Side chains at the interface of a minibinder and a helix-turn-helix protein

The surface this binder covers is mostly helical, with some loop, and mixes aromatic side chains with positively charged and neutral polar ones. It belongs to a helix-turn-helix protein from Clostridiaceae, and the binder is a 65-residue miniprotein. All structures and binding effects here come from computation, not from experiment.

Target sequence: MVLVANTNEFNKLKKELGLNYSQLAQKIGVSRTQLWRVLNQQCVPGEQFITGFKIAFPNCEFEKFFLLQTLQQSDTQSTA

Starting binder sequence: PLSPDDQELASTIADFIVQKVRENGPGVLEYHLREVAEQFGDDLPGVVAAVEREARRRVAEMLAQ

This is the structural model for those sequences.
């Protein structure tokens, strides 16, 4: 099982707060490229991303924004 | 020229788009370029331009083989 970002919930949050992409990355404390990779499932969100999210948005429900997915495929293109 | 951070983002997105075209055919190119422009156009127009230029170039090379 891997943790993945729920991109739709992040997009709703951005819209509700009137943030552009760079402002969201800044609030979480990650680079724009790291944010883009996480939101487009090119990498698993790491501890820096998750901790930054919890600090920046303490009232958001974690389970709405981060989903556990099963690894049913033999090759998901995830890299460590 | 773009900053190193802007170049990294543009290269990352262009790679993603080229891979989507490889998987799904050239018909998806314009959809992905539109999505990038809508997501970043107000904030990062230089990145949008670089992504478009690189993705179109690489897709044209793919089709010209």
């Amino acid at each position: 099982m891997v943790l993945v970002a729920n991109t739709n919930e992040f997009n709703k949050l951005k819209k509700e707060l009137g943030l552009n992409y760079s402002q969201l990355a800044q609030k979480i404390g990650v680079s724009r490229t790291q944010l883009w990779r996480v939101l487009n499932q090119q990498c698993v969100p790491g501890e820096q991303f998750i901790t930054g999210f919890k600090i920046a948005f303490p009232n958001c429900e974690f389970e709405k924004f981060f989903l556990l997915q099963t690894l049913q495929q033999s090759d998901t293109q995830s890299t460590a | 020229p773009l900053s190193p951070d802007d170049q990294e983002l543009a290269s990352t997105i262009a790679d993603f788009i080229v891979q989507k075209v490889r998987e799904n055919g050239p018909g998806v190119l314009e959809y992905h370029l539109r999505e990038v422009a809508e997501q970043f156009g107000d904030d990062l127009p230089g990145v949008v331009a670089a992504v478009e230029r690189e993705a179109r170039r690489r897709v044209a090379e793919m089709l010209a083989q």

Each trial alters the best design so far, initially the starting binder, and is compared with it.

1. Problem: What happens when the binder's first helix takes two substitutions, Asp5 to Gln and Leu9 to Gln? Solution: Predicted binding is weaker, and neither is kept. Binder Leu9 lies against target Arg32, Thr33 and Trp36, with a backbone hydrogen bond to Thr33. Gln9 retains only Arg32, hydrogen bonding to its backbone, and a new bond from binder Gln39 to target Trp36 does not make up the difference. Position 5 only grazes the target before and after, so losing the nonpolar leucine is the likelier cause, though the pair does not isolate it.

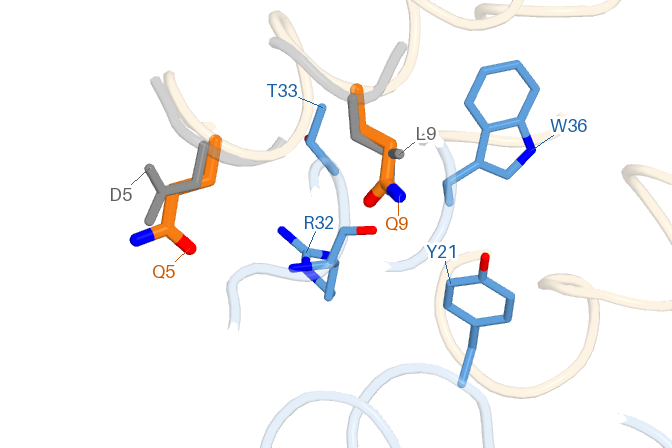
Leu9 to Gln and Asp5 to Gln near target Tyr21, Arg32, Thr33 and Trp36, with old side chains gray, new ones orange and target residues blue. These views use one predicted model apiece and draw its polar contacts as dashes; the description keeps to bonds found in a majority of the models.

2. Problem: How does the binder fare with Glu8 to Arg and Thr12 to Ala, both in the first helix? Solution: It underperforms in silico, so the starting design stays. Binder Thr12 touches target Thr33, Trp36 and Arg37 and hydrogen bonds to that arginine, whereas alanine, with no hydroxyl, reaches only Trp36. Binder Arg8 also loses most of the contact that glutamate makes with target Thr33, and it brings positive charge toward an arginine-bearing helix. Either substitution could be responsible.

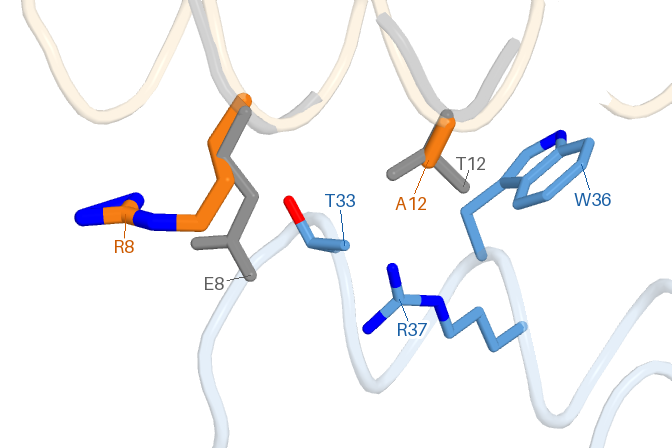
Thr12 to Ala and Glu8 to Arg, with target Thr33, Trp36 and Arg37.

3. Problem: What does Ile13 to Arg do in the same helix? Solution: The variant is expected to be a weaker binder, and Ile13 remains. Both side chains rest against target Trp36, and the variant adds a hydrogen bond from binder Gln39 to that tryptophan, so the contacts alone do not explain the result. Plausibly the indole ring is better served by a compact hydrocarbon than by a flexible, charged neighbor.

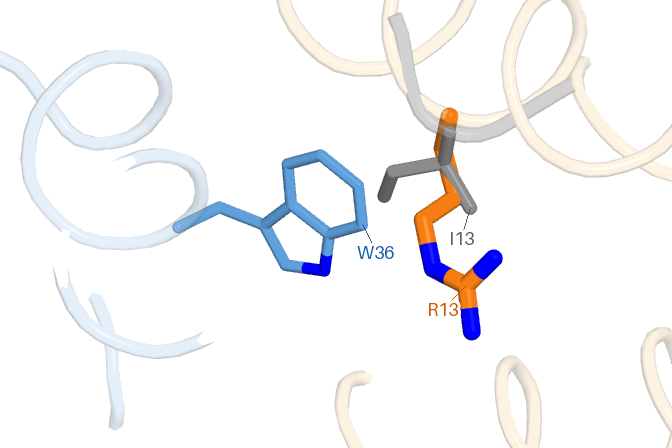
Ile13 to Arg beside target Trp36.

4. Problem: What follows from Thr12 to Arg on its own? Solution: Predicted binding weakens, and threonine is retained. Binder Arg12 still touches target Arg37, but gives up threonine's hydrogen bond to it and the contacts with target Thr33 and Trp36. It also sets one positive charge close to another, so repulsion probably adds to the cost of the lost fit.

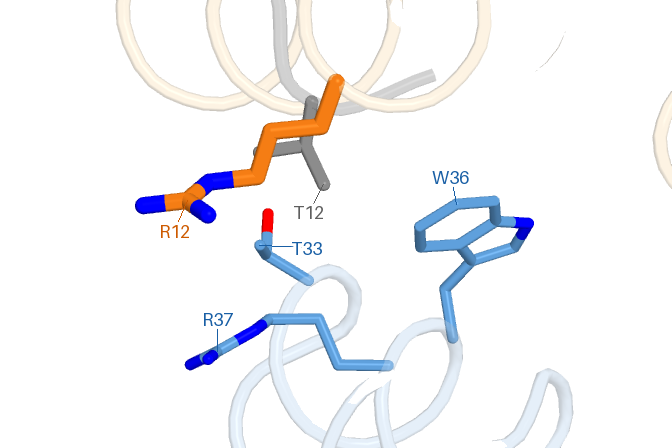
Thr12 to Arg, with target Thr33, Trp36 and Arg37.

5. Problem: Suppose the first helix carries Asp5 to Gly and Leu9 to Tyr. What should we expect? Solution: A far weaker binder is expected, and both are dropped. The variant cannot be placed reliably on the target, so its contacts are unknown. Tyrosine may be too bulky for leucine's place among target Arg32, Thr33 and Trp36, and glycine may loosen the helix.

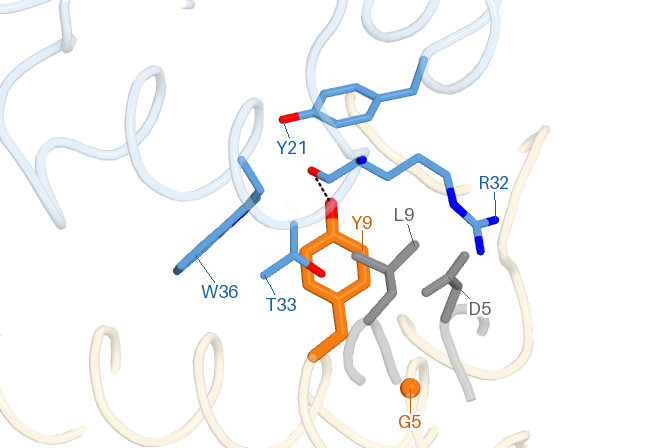
Leu9 to Tyr and Asp5 to Gly, with target Tyr21, Arg32, Thr33 and Trp36.

6. Problem: What about Thr12 to Ile together with Leu44 to Tyr, in a binder loop? Solution: This pair underperforms in silico by a wide margin and is set aside. In the starting design, binder Thr12 hydrogen bonds to target Arg37 and binder Leu44 leans on target Arg32; the variant has no dependable structure for comparison. Isoleucine lacks the hydroxyl and tyrosine needs more room, but their shares of the damage cannot be separated.

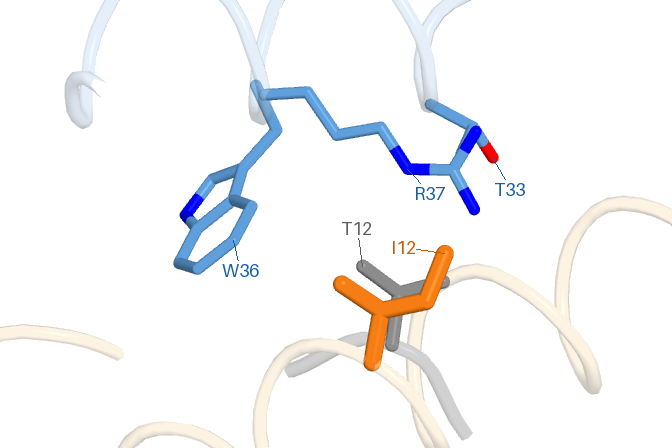
Thr12 to Ile, with target Thr33, Trp36 and Arg37.

7. Problem: How does that loop respond to Asp43 to Leu? Solution: Predicted binding is weaker, so aspartate stays. Binder Asp43 touches target Asn20 and hydrogen bonds to both the backbone and the side chain of target Ser22. Leucine preserves the Asn20 contact, but its side chain cannot accept hydrogen bonds. This polar patch appears to need a polar partner.

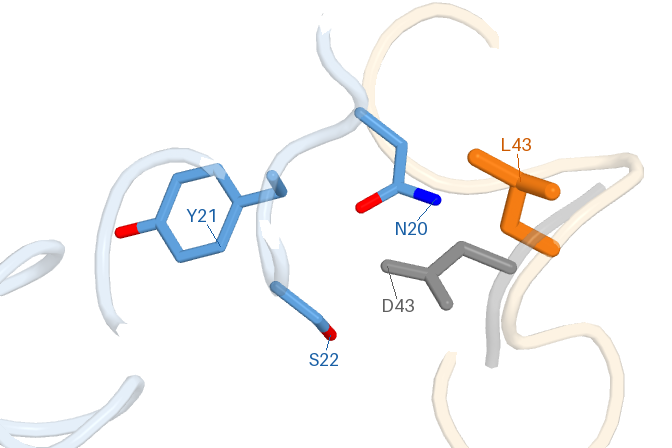
Asp43 to Leu, with target Asn20, Tyr21 and Ser22.

8. Problem: Back in the first helix, what is the effect of Glu8 to Ile? Solution: Predicted binding is about the same, and Glu8 is left in place. Either side chain sits against target Thr33. Since a hydrocarbon can stand in for an acid, the negative charge seems to contribute little here.

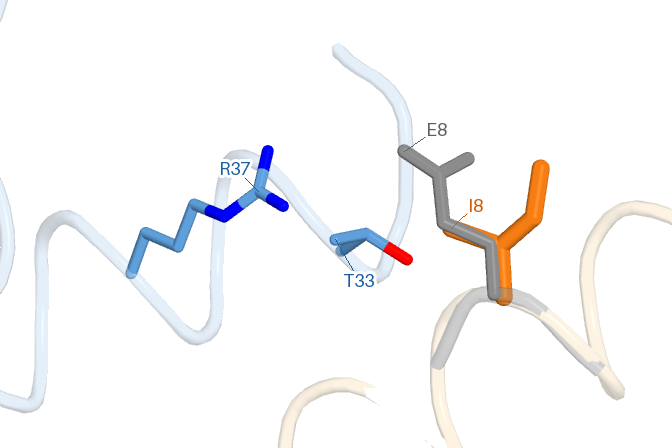
Glu8 to Ile, with target Thr33 and Arg37.

9. Problem: How does Leu9 to Ser perform alone? Solution: It greatly underperforms in silico and is discarded. No trustworthy bound arrangement emerges. Small, polar serine presumably cannot fill leucine's space against target Arg32, Thr33 and Trp36. This trial isolates position 9 and, alongside the glutamine and tyrosine variants, suggests that both leucine's shape and its nonpolar character matter.

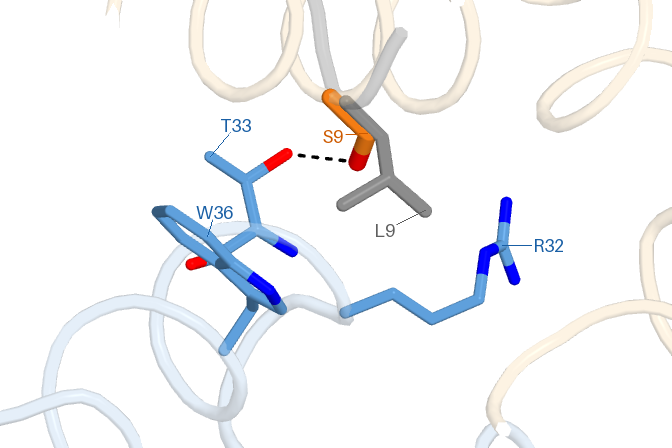
Leu9 to Ser, with target Arg32, Thr33 and Trp36.

10. Problem: In the binder's second helix, what comes of Gln39 to Met with Phe40 to Leu? Solution: Predicted binding is stronger, and this becomes the best design so far. Binder Gln39 touches only target Tyr21, while Met39 also reaches target Trp36 and makes a backbone hydrogen bond to target Lys14. Binder Leu40 keeps phenylalanine's contact with Tyr21 but not with Trp36. Elsewhere, binder Phe16 gains target Asn40 and binder Val36 gains target Trp36, while binder Leu9 and Thr12 leave that tryptophan and Leu9 loses its backbone bond to target Thr33. Flexible, nonpolar methionine beside a smaller neighbor may fit the target's aromatic rings better, but the credit belongs to the pair.

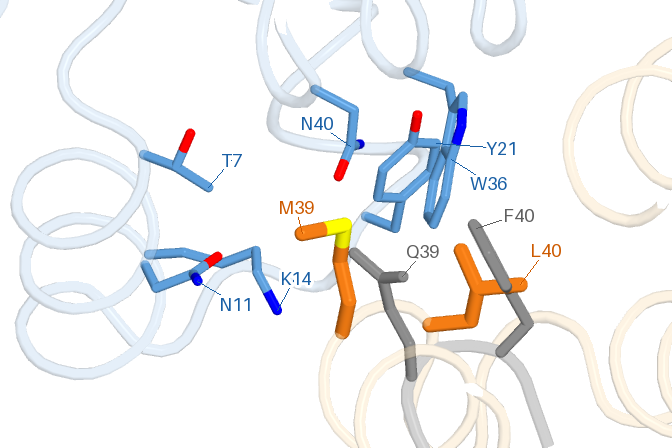
Gln39 to Met and Phe40 to Leu, with target Thr7, Asn11, Lys14, Tyr21, Trp36 and Asn40.

11. Problem: With Met39 and Leu40 carried forward, what do Leu9 to Arg and Leu40 to Val do? Solution: The result is expected to be a much weaker binder, and both leucines stay. Binder Leu9 lies along target Arg32 and binder Leu40 against target Tyr21, but where the variant sits is uncertain. Arginine facing arginine could be repulsive, while valine is shorter than leucine and less suited to a helix. Both may contribute.

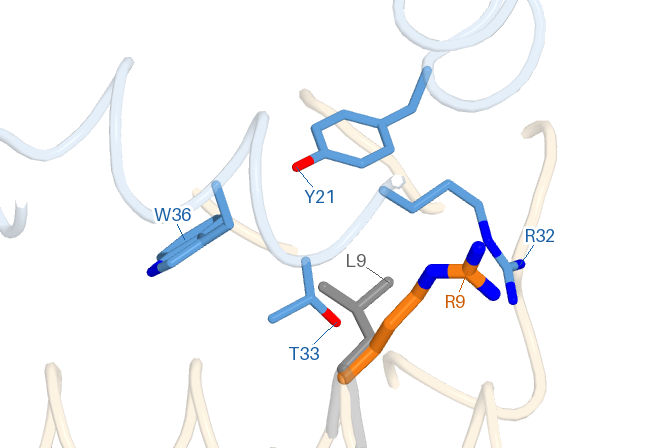
Leu9 to Arg, overlaid on the earlier design's pose, with target Tyr21, Arg32, Thr33 and Trp36.

12. Problem: What happens with Val36 to Ala in the binder's second helix? Solution: The variant outperforms the best design so far in silico and replaces it. Binder Ala36 touches target Trp36, just as valine does. In the loop, binder Leu44 gains contact with target Tyr21, while binder Asp43 loses its bond to the backbone of target Ser22. These shifts offer no obvious explanation. A smaller side chain may let the helix settle more comfortably against the tryptophan, and alanine also favors helix formation.

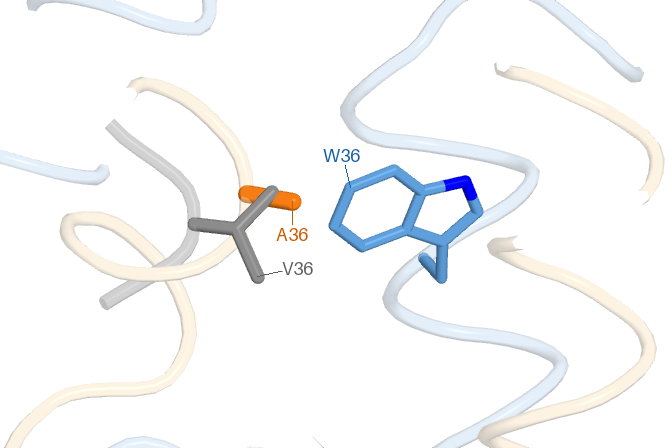
Binder Val36 to Ala beside target Trp36.

13. Problem: Building on that design, how do Thr12 to Trp and Ala36 to Tyr fare together? Solution: Predicted binding is far weaker, and neither is adopted. Binder Trp12 keeps target Thr33 and Arg37 and adds target Trp36. Binder Tyr36 keeps that tryptophan and hydrogen bonds to target Asn40, and binder Leu9, Asp43 and Leu44 regain earlier contacts. However, binder Phe16 loses target Asn40, and binder Met39 loses target Trp36. The large rings may crowd out better-fitting neighbors, a reminder that added contacts need not improve a design.

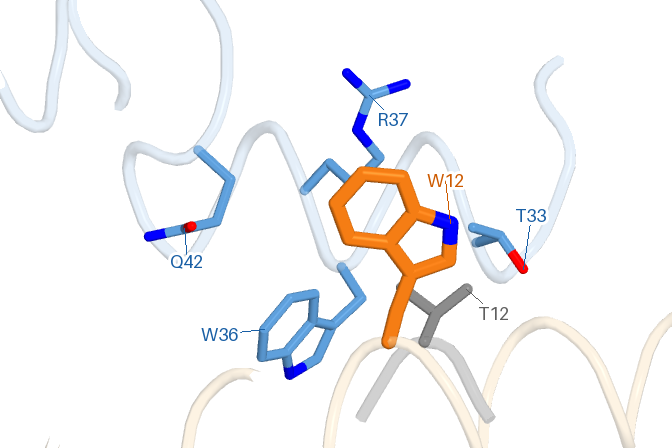
Thr12 to Trp, with target Thr33, Trp36, Arg37 and Gln42.

14. Problem: What does Phe16 to Tyr do in the first helix? Solution: The two designs perform about equally in silico, and Phe16 stays. Both rings lie against target Trp36, Asn40 and Gln42. The added hydroxyl makes no new hydrogen bond to the target, which suggests that the shared ring does the work.

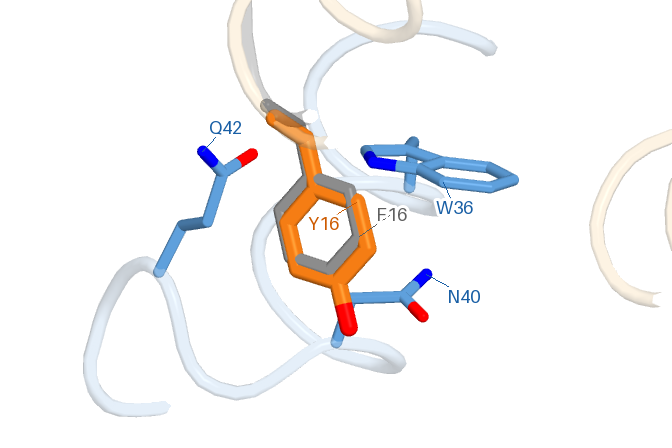
Phe16 to Tyr, with target Trp36, Asn40 and Gln42.

15. Problem: And if that helix takes Asp6 to Trp and Phe16 to His? Solution: It underperforms heavily in silico, and both are rejected. Binder Asp6 forms a salt bridge with target Arg32, which Trp6 hardly reaches. Binder His16 keeps target Trp36, Asn40 and Gln42 and adds a hydrogen bond to Gln42. Binder Asp5 takes over the salt bridge and binder Asp43 regains its bond to the backbone of target Ser22, so the contacts explain the large drop poorly. The replacement bridge may be inferior, or the smaller, more polar histidine may cover the tryptophan less well.

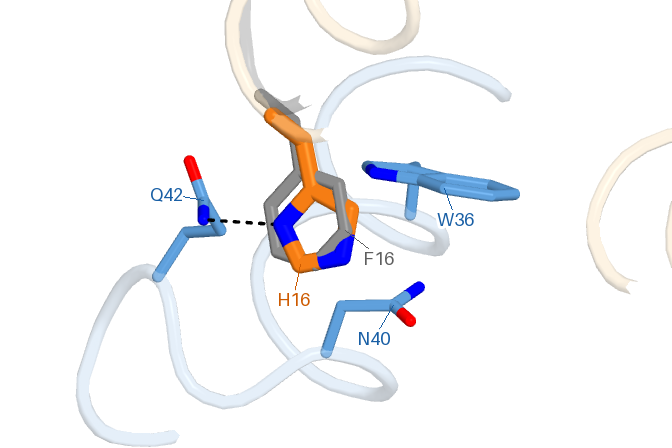
Phe16 to His, with target Trp36, Asn40 and Gln42.

16. Problem: What results from Leu9 to Arg and Met39 to Arg, one in each of these helices? Solution: Predicted binding is much weaker, leaving the best design so far unchanged. Binder Leu9 contacts target Arg32, while binder Met39 spans target Tyr21, Trp36 and Asn40 and bonds through its backbone to target Lys14. The variant yields no reliable complex. Each arginine would replace a nonpolar side chain near a positive target residue, so repulsion and lost packing are both plausible.

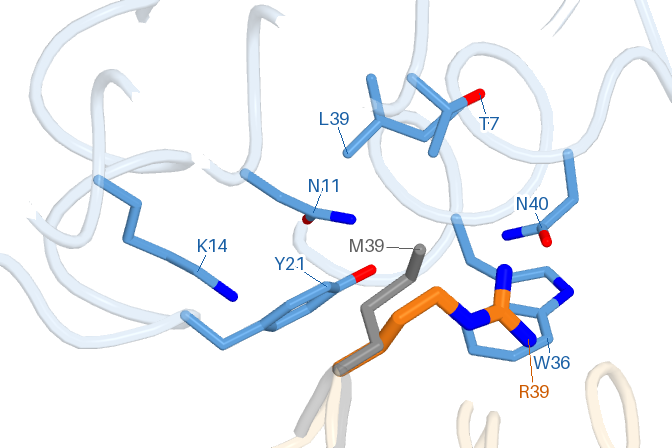
Met39 to Arg, overlaid on the earlier design's pose, with target Thr7, Asn11, Lys14, Tyr21, Trp36, Leu39 and Asn40.

The best design overall comes from trial 12 and carries Val36 to Ala, Gln39 to Met and Phe40 to Leu. Its predicted binding is far stronger than that of the start, and its interface is modelled with confidence.

Final binder sequence: PLSPDDQELASTIADFIVQKVRENGPGVLEYHLREAAEMLGDDLPGVVAAVEREARRRVAEMLAQ

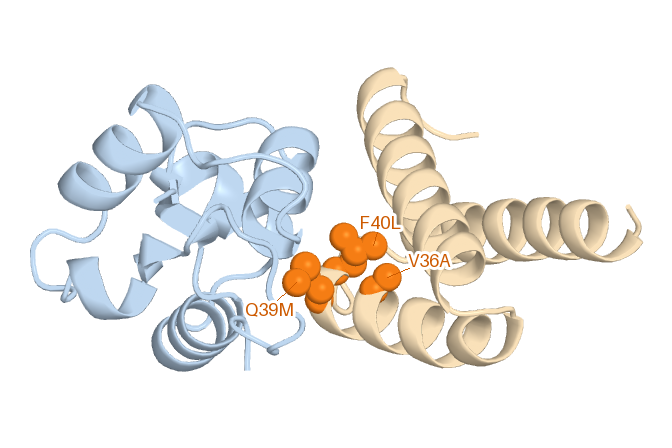
The whole final complex, with the target pale blue, the binder pale orange and side chains that differ from the start as orange spheres.

What, then, does this target want? The predictions favor well-fitted nonpolar side chains around its Trp36 and Tyr21. Binder Ile13, a small Ala36 and a phenylalanine or tyrosine at position 16 cover the tryptophan. Binder Leu40 and Leu44 meet the tyrosine, and Met39, favored jointly with Leu40, spans both rings. Along the target helix bearing Arg32, Thr33 and Arg37, the favored binder residues are Leu9 and a modest, polar Thr12, while position 8 accepts glutamate or isoleucine.

Aspartates complete the modelled interface, with binder Asp6 pairing with target Arg32 and binder Asp43 hydrogen bonding to target Asn20 and Ser22. The predictions disfavor arginine at binder position 12 or 13, serine at 9 and leucine at 43. On the less certain evidence of paired substitutions, they also argue against arginine at 9 or 39 and bulky rings at 6, 9, 12, 36 or 44.